Side-chain changes in a nanobody designed against IscR

A glutamine projects from a helix of the iron-sulfur cluster regulator IscR, and the starting nanobody surrounds it with two aromatic rings and two hydrogen-bonding side chains. Every structure and outcome described here is computed, so statements about binding reflect the predicted quality of an interface and are untested by experiment.

The target sequence is: MLAITAKSPYALRALAELARAGGEAPVPLGEIARRRDVPVQFLEGLFGTLRRGGVLQSQRGVKGGYSFARPPREITVLEIVEMLEGDLGAEARGAGSVWSEATEALRGVLGEITVAEVAEREAAAATAPMYHI

The starting binder is: QVQLVESGGGSVQAGGSLRLSCAASGVTSRIHSMGWFRQAPGKQREFVAAINTGSGNAYYADSVKGRFTITRDNAKNTMYLQMDSLKPEDTAVYYCNAHVYWGRTDSENYWGQGTQVTVSS

Modelled complex:
Amino acid sequence: MLAITAKSPYALRALAELARAGGEAPVPLGEIARRRDVPVQFLEGLFGTLRRGGVLQSQRGVKGGYSFARPPREITVLEIVEMLEGDLGAEARGAGSVWSEATEALRGVLGEITVAEVAEREAAAATAPMYHI
Amino acid sequence: QVQLVESGGGSVQAGGSLRLSCAASGVTSRIHSMGWFRQAPGKQREFVAAINTGSGNAYYADSVKGRFTITRDNAKNTMYLQMDSLKPEDTAVYYCNAHVYWGRTDSENYWGQGTQVTVSS
Repeated sequence: MLAITAKSPYALRALAELARAGGEAPVPLGEIARRRDVPVQFLEGLFGTLRRGGVLQSQRGVKGGYSFARPPREITVLEIVEMLEGDLGAEARGAGSVWSEATEALRGVLGEITVAEVAEREAAAATAPMYHI
Repeated sequence: QVQLVESGGGSVQAGGSLRLSCAASGVTSRIHSMGWFRQAPGKQREFVAAINTGSGNAYYADSVKGRFTITRDNAKNTMYLQMDSLKPEDTAVYYCNAHVYWGRTDSENYWGQGTQVTVSS
């Protein structure tokens, strides 16, 4: 069945935080974790996977951290989700055509949204009162 | 300036339980989060569970959700991992980790020495 876990929402929020930092300068993962109030241990695995997948790059040292290896406007939400969760369609293909249709609709929606757009939507929402996620 | 000591590892049959402890000492007021990682022979170290010391929110790897529970006793600066319904695949060296903020971009990870968990079928 379709399986998107807490990994994907947290990773996307962390990537949006990185995108809003805005520069090509690396951002320490601990700073992202602190701003999102999430254990760095949880995010380290996710960002490591994304670095190996070519979404992020890392730099060591005092001024080190993570930055995007590809422009956030060129990275789809679908790419992120599938790197972290695996192929969304794999189980659905064995479950029949109705489930395949649902999976393809989900893939279509996620494939049209970029990491840059996630960051822009969060920035726009920040002009209204909100609770922390 | 943070030291971590794990305990509670050992051998157990599949379906059994173990409870790991990680006692933190030193400048523990600066610890932002603590967690458990594990490494099986021939594999890379993998995330198991983590807890935010402020909120107490816990996070788990998919492979252990529903079977493992991470908790922390702030007064004792000790983190626990309750491991239930153990499987042979859980066999690994388990490492305690603490992430400490010293300043704006100045943070550091501290690791324990590891404790062996062996689950036999």

Numbering runs sequentially along each chain and follows no antibody scheme. The glutamine is target Q41, which lies against binder F37 and F47 and forms hydrogen bonds with binder S33 and N97. Beside it, target P39, F42 and Y10 offer a largely nonpolar surface, while R34 and D37 present opposite charges. Each step changes the running best, initially the starting binder, and is compared with it.

Step 1. The S33D variant is predicted to be a weaker binder than the running best. In CDR1, binder S33 rests against target P39 and hydrogen-bonds to Q41. With aspartate there, the complex cannot be modelled reliably. A charged group may be costly to bury beside a proline ring, and the change is discarded.

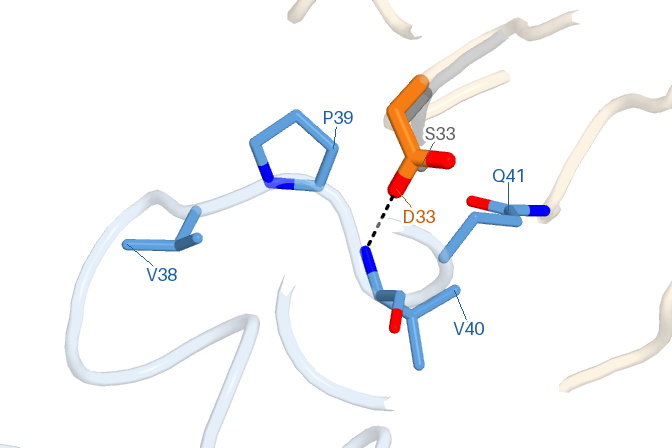
S33D near target P39, V40 and Q41, with the old side chain in gray, the new one in orange and target residues in blue. In every panel, a dashed line is a polar contact in that particular model; the text follows the consensus of the predictions, so the two can differ.

Step 2. With S33L+Y59I, predicted binding goes down. Leucine removes the hydroxyl that reaches target Q41, and isoleucine replaces the CDR2 ring covering target Y10, P39 and F42. The variant has no dependable placement on the target, and either change could be responsible. Neither is kept.

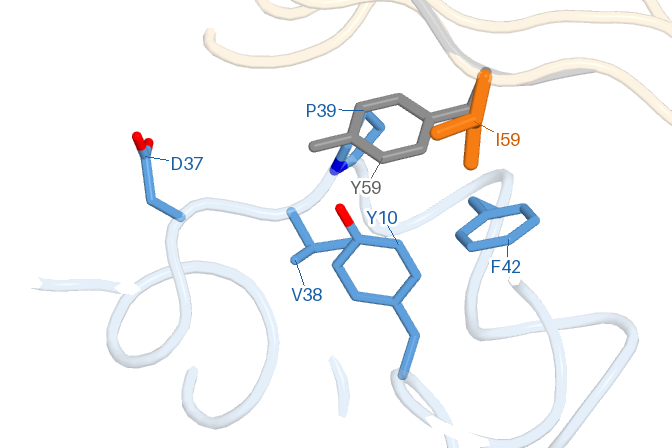
Y59I near target Y10, P39 and F42, with the variant laid onto the earlier design's pose.

Step 3. The G35Y+I51V+Y101F variant forms a complex predicted to be less tight than that of the running best. Binder G35 and I51 only graze target Q41 and P39, respectively, while Y101 in CDR3 lies along target R34. The new arrangement is too uncertain to read. Tyrosine in place of glycine could crowd Q41, but its effect is not isolated, and all three changes are dropped.

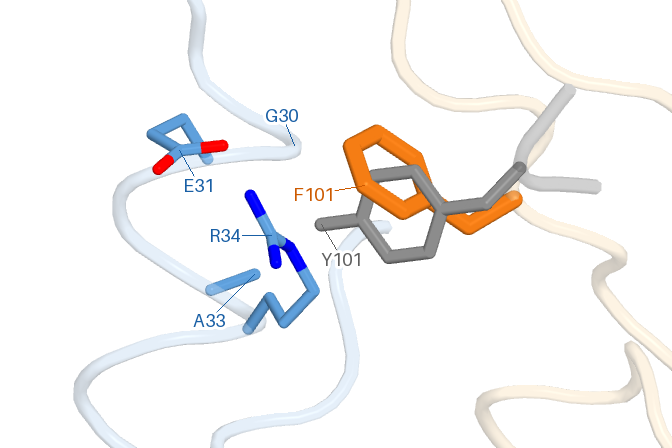
Y101F beside target E31 and R34.

Step 4. S33R+A98D gives a weaker predicted binder. Both positions lie near target Q41, S33 bonding to it and A98 merely brushing it. No trustworthy model of the complex emerges. Two charged side chains may be hard to accommodate around this neutral residue, and the starting binder remains the running best.

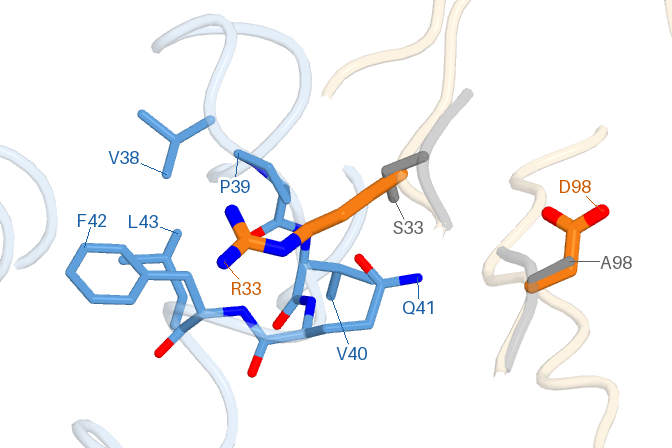
S33R+A98D near target P39, Q41 and F42, with the variant superposed on the earlier design's pose.

Step 5. When Y59F is made, predicted binding rises sharply. Phenylalanine meets the same target residues as tyrosine, namely Y10, P39 and F42, so the contacts alone do not explain the gain. The tyrosine hydroxyl has no evident hydrogen-bond partner on the target, and removing it probably spares the cost of burying a polar group. This variant becomes the running best.

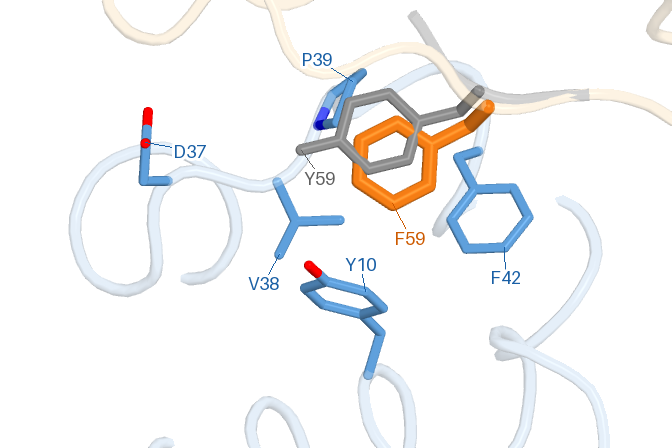
Y59F against target Y10, P39 and F42.

Step 6. The complex with F59L+H99F is predicted to be tighter than that of the running best. Leucine preserves the contacts with target Y10, P39 and F42. In CDR3, H99 touches target V40, whereas F99 also reaches G30, plausibly giving better nonpolar coverage. Elsewhere, binder N57 gains a hydrogen bond to the backbone of target D37, and binder D62 meets target T5. The credit cannot be divided, and both changes are carried forward.

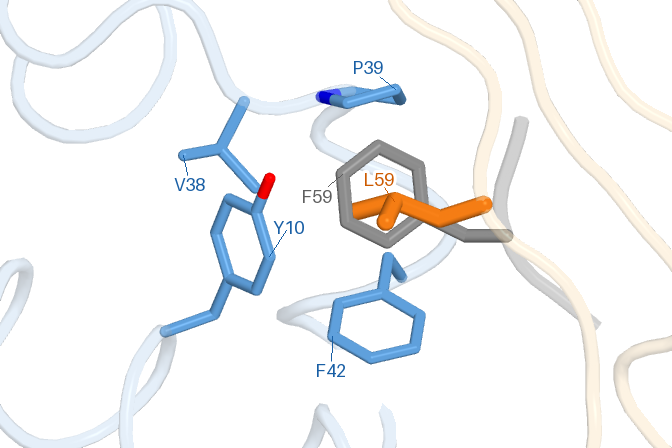
F59L beside target Y10, P39 and F42.

Step 7. The H32E+N52R+G103S variant is expected to be a stronger binder. Binder E32 keeps the histidine's contact with target R34 and adds a salt bridge to it. Binder R52 trades the asparagine's hydrogen bonds to target D37 for a salt bridge, and its long side chain runs along D37, V38 and P39. Position 103 has no lasting target contact before or after. The two charge pairs are the likely source of the gain, although binder R104 now sits near the like-charged target R35. All three changes enter the running best.

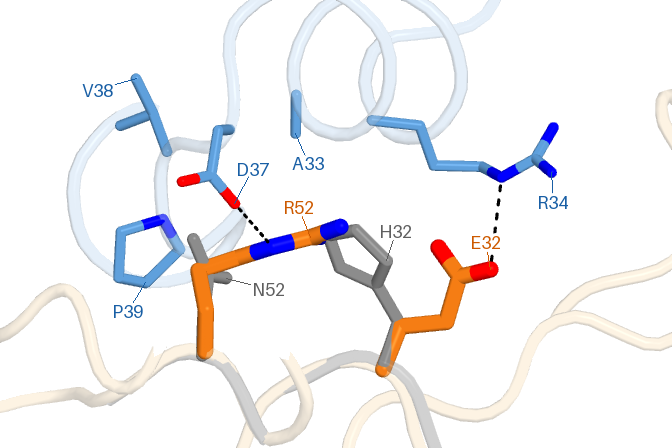
N52R and H32E near target R34, D37 and P39.

Step 8. With E32H+L59F, predicted binding falls steeply. Histidine touches target A33 and R34 but gives up the salt bridge, while F59 meets the same three residues as leucine. Three other contacts disappear: the binder S33 backbone bond to target Q41, the binder N57 bond to target D37, and binder D62 against target T5. The lost charge pair and a shift caused by the larger ring may both contribute. The changes are rejected.

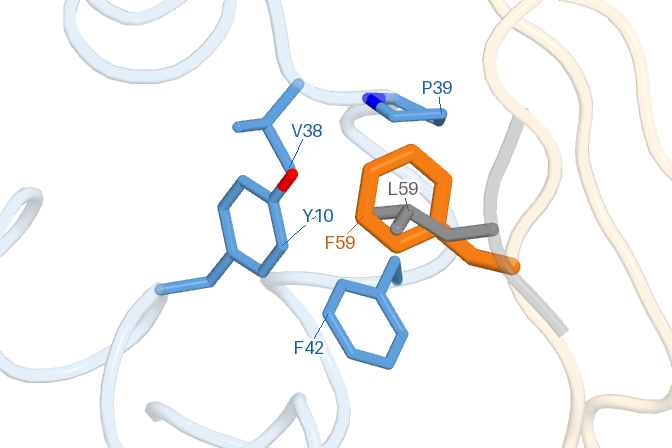
L59F next to target Y10, P39 and F42.

Step 9. The R52N+F99H complex is predicted to hold less tightly than the running best. Asparagine recovers its hydrogen bonds to target D37 but loses the salt bridge and the contact with V38. Histidine retains target V40 without reaching G30, and the backbone bond from binder S33 to target Q41 is again lost. The result supports R52 and F99 as a pair, and both stay.

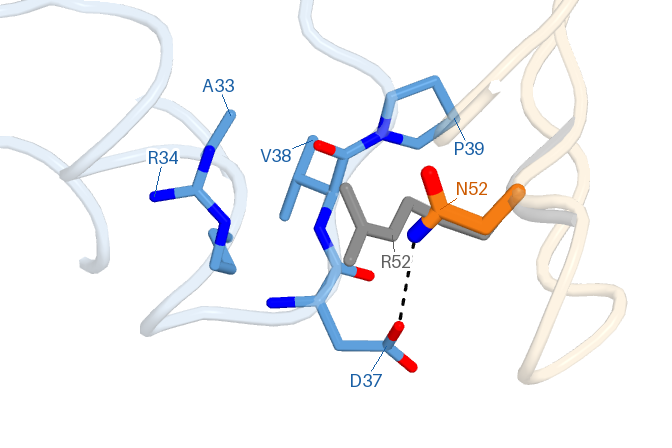
R52N near target D37, V38 and P39.

Step 10. S33A+Y101S+T105L makes a much weaker predicted binder. In the running best, binder S33 bonds to target Q41 through both side chain and backbone, Y101 bonds to target E31 and lies along R34, and T105 touches target V62. The variant cannot be positioned with any certainty. Losing the serine hydroxyl and the tyrosine ring together may remove too much support, and none of the changes is retained.

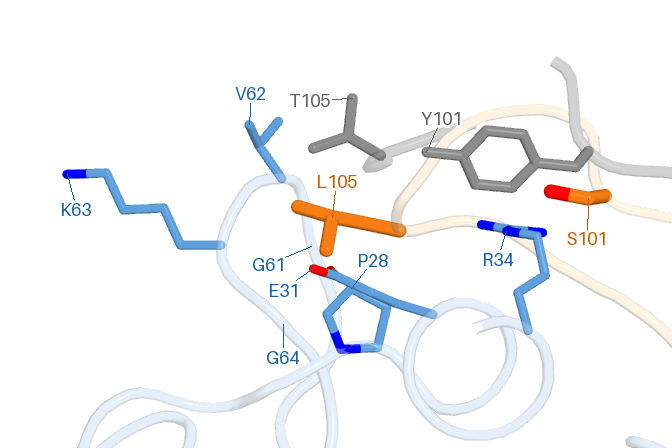
T105L and Y101S near target E31, R34 and V62.

Step 11. With M34S+N57V+F99I, predicted binding stays about level. Binder position 34 remains marginal to target Q41, V57 loses the asparagine's bond to the target D37 backbone, and I99 only skims target V40, Q41 and E44. Binder Y101 moves from target R34 to G30. New hydrogen bonds from binder S33 and T105 to the backbones of target V40 and V62 may compensate, as may the separation of binder R104 from target R35. The running best is unchanged.

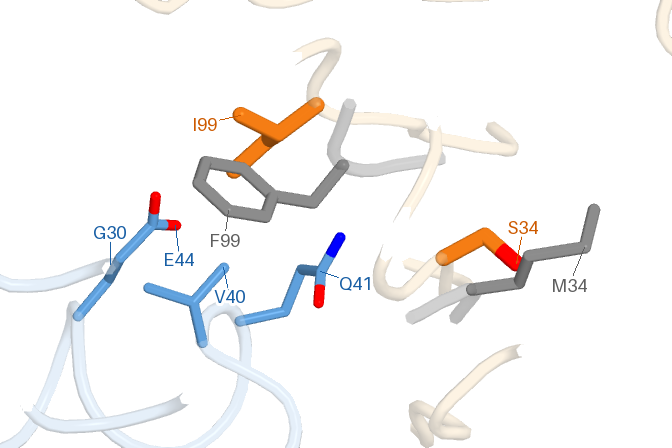
F99I and M34S near target V40, Q41 and E44.

Step 12. The Y101D complex is predicted to be about as tight as that of the running best. Tyrosine's hydrogen bond to target E31 and its stacking along R34 give way to a salt bridge with R34, and binder R104 no longer approaches target R35. The two ways of engaging the arginine appear roughly equivalent, so Y101 is kept.

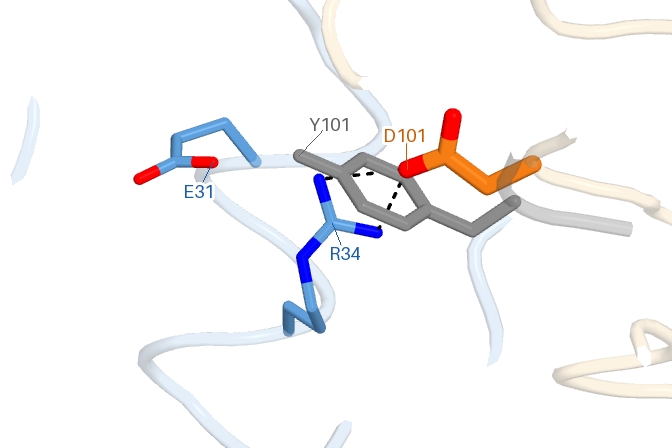
Y101D beside target E31 and R34.

Step 13. The S33N+L59F variant is a weaker binder by prediction. Asparagine keeps the backbone bond to target Q41 and engages V40, but loses serine's side-chain bond to Q41 and its contact with P39. F59 adds target V38 to its neighbours, and binder N57 gains a bond to target D37. Binder E32 lies less closely against target R34, and binder D62 withdraws from target T5 and E85. The disturbance around Q41 is a plausible cause, though it is not isolated, and both changes are dropped.

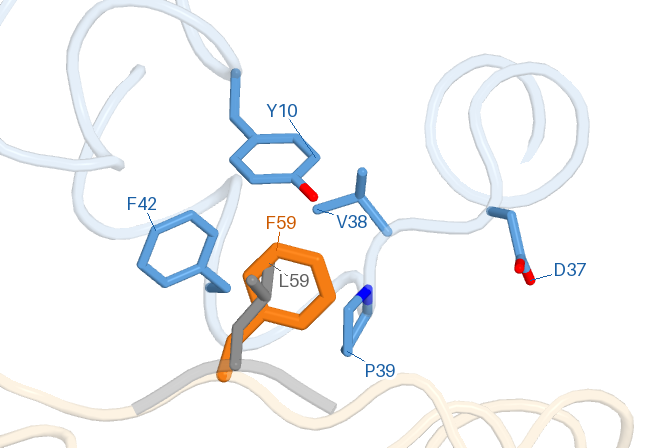
L59F near target Y10, V38, P39 and F42.

Step 14. When S33T is made alone, predicted binding declines. Threonine still touches target P39 and hydrogen-bonds to Q41, but the additional bond from its backbone is gone. A new bond from binder R52 to the target V38 backbone evidently does not make up for it. Even one extra methyl group seems to disturb the close fit here, and serine stays.

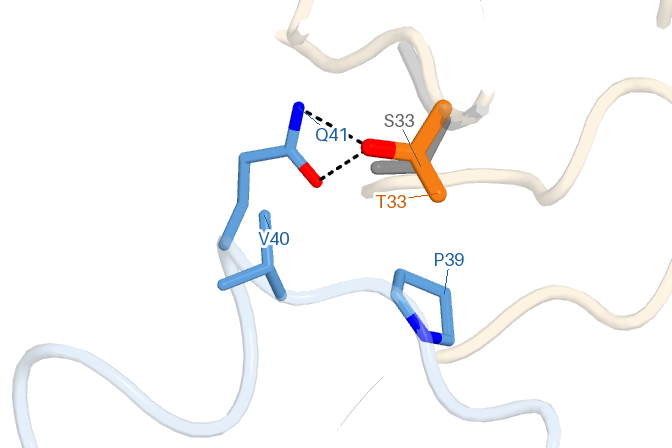
S33T among target P39, V40 and Q41.

Step 15. The G35R+R52T+R104S complex is predicted to be far less tight than that of the running best. The changes put a long, charged side chain near target Q41, remove the arginine that pairs with target D37, and take away the positive charge near target R35. No reliable binding geometry is found. Any benefit from relieving that repulsion is presumably outweighed by the other two changes, and all are discarded.

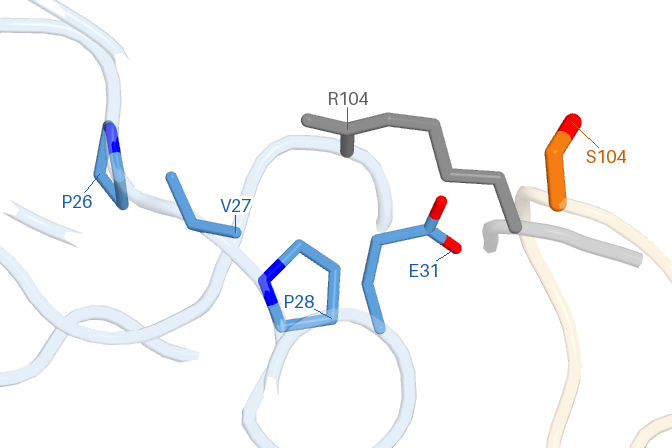
R104S near target P26, P28 and E31, with the variant laid onto the earlier design's pose.

Step 16. A50T+S55Y yields a much weaker predicted binder. In CDR2, binder A50 fits against target P39 and Q41, and S55 hydrogen-bonds to target D37. The variant's position on the target is uncertain. Both replacements are bulkier, so crowding is a reasonable inference, although its source cannot be assigned. Neither is adopted.

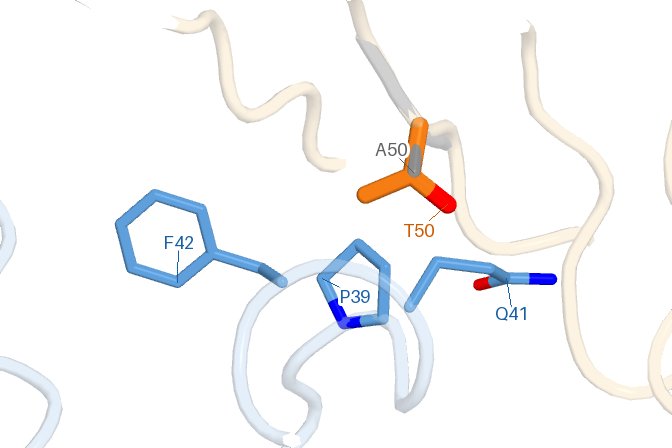
A50T near target P39, Q41 and F42, with the variant superposed on the earlier design's pose.

Step 17. With R52F, predicted binding drops. Phenylalanine covers target D37, V38 and P39 and even reaches R34, but it cannot form the salt bridge, and binder L59 loses contact with P39. Broader contact apparently does not replace a positive charge opposite D37, so arginine is retained.

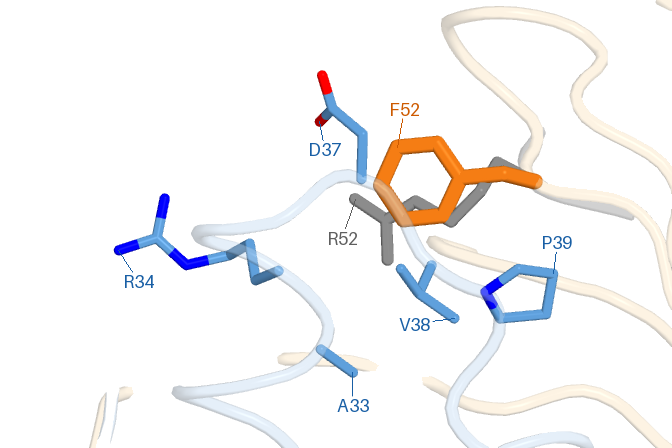
R52F beside target R34, D37, V38 and P39.

The best design overall is the one reached in step 7, which carries H32E+N52R+Y59L+H99F+G103S relative to the start. It is predicted to bind far better than the starting nanobody, although confidence in its modelled interface is only moderate.

Its sequence is: QVQLVESGGGSVQAGGSLRLSCAASGVTSRIESMGWFRQAPGKQREFVAAIRTGSGNALYADSVKGRFTITRDNAKNTMYLQMDSLKPEDTAVYYCNAFVYWSRTDSENYWGQGTQVTVSS

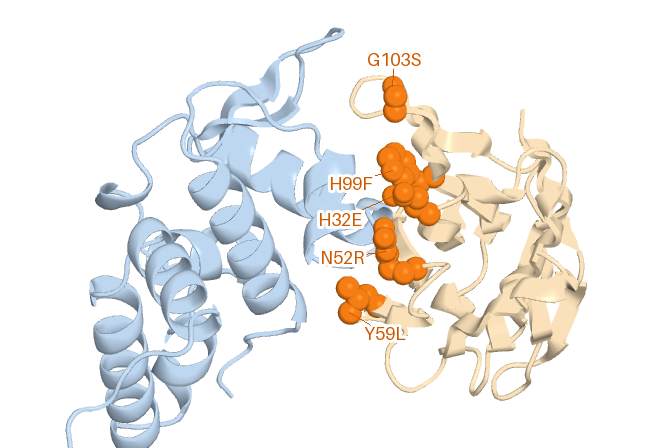
The final complex, with the target in pale blue, the binder in pale orange and the side chains that differ from the start as orange spheres.

The predictions favor a close, uncharged fit around target P39 and Q41. Binder S33 supplies a small hydrogen-bonding side chain, supported by N97, A50 and the framework rings F37 and F47. Every variant that replaces S33 fares worse, as do those enlarging G35 or A50, though the latter always carry other changes. Over target Y10, P39 and F42, position 59 is best served by a nonpolar side chain without a hydroxyl, leucine in the best design. F99 covers target G30 and V40, although isoleucine is tolerated there alongside other changes.

Around this centre, the predictions favor complementary charges: arginine at binder position 52 for target D37, and glutamate at position 32 for target R34, which tyrosine or aspartate at position 101 engages about equally well. They argue against added bulk or charge beside Q41, a tyrosine hydroxyl at position 59, and giving up the salt bridge to D37 for broader nonpolar contact.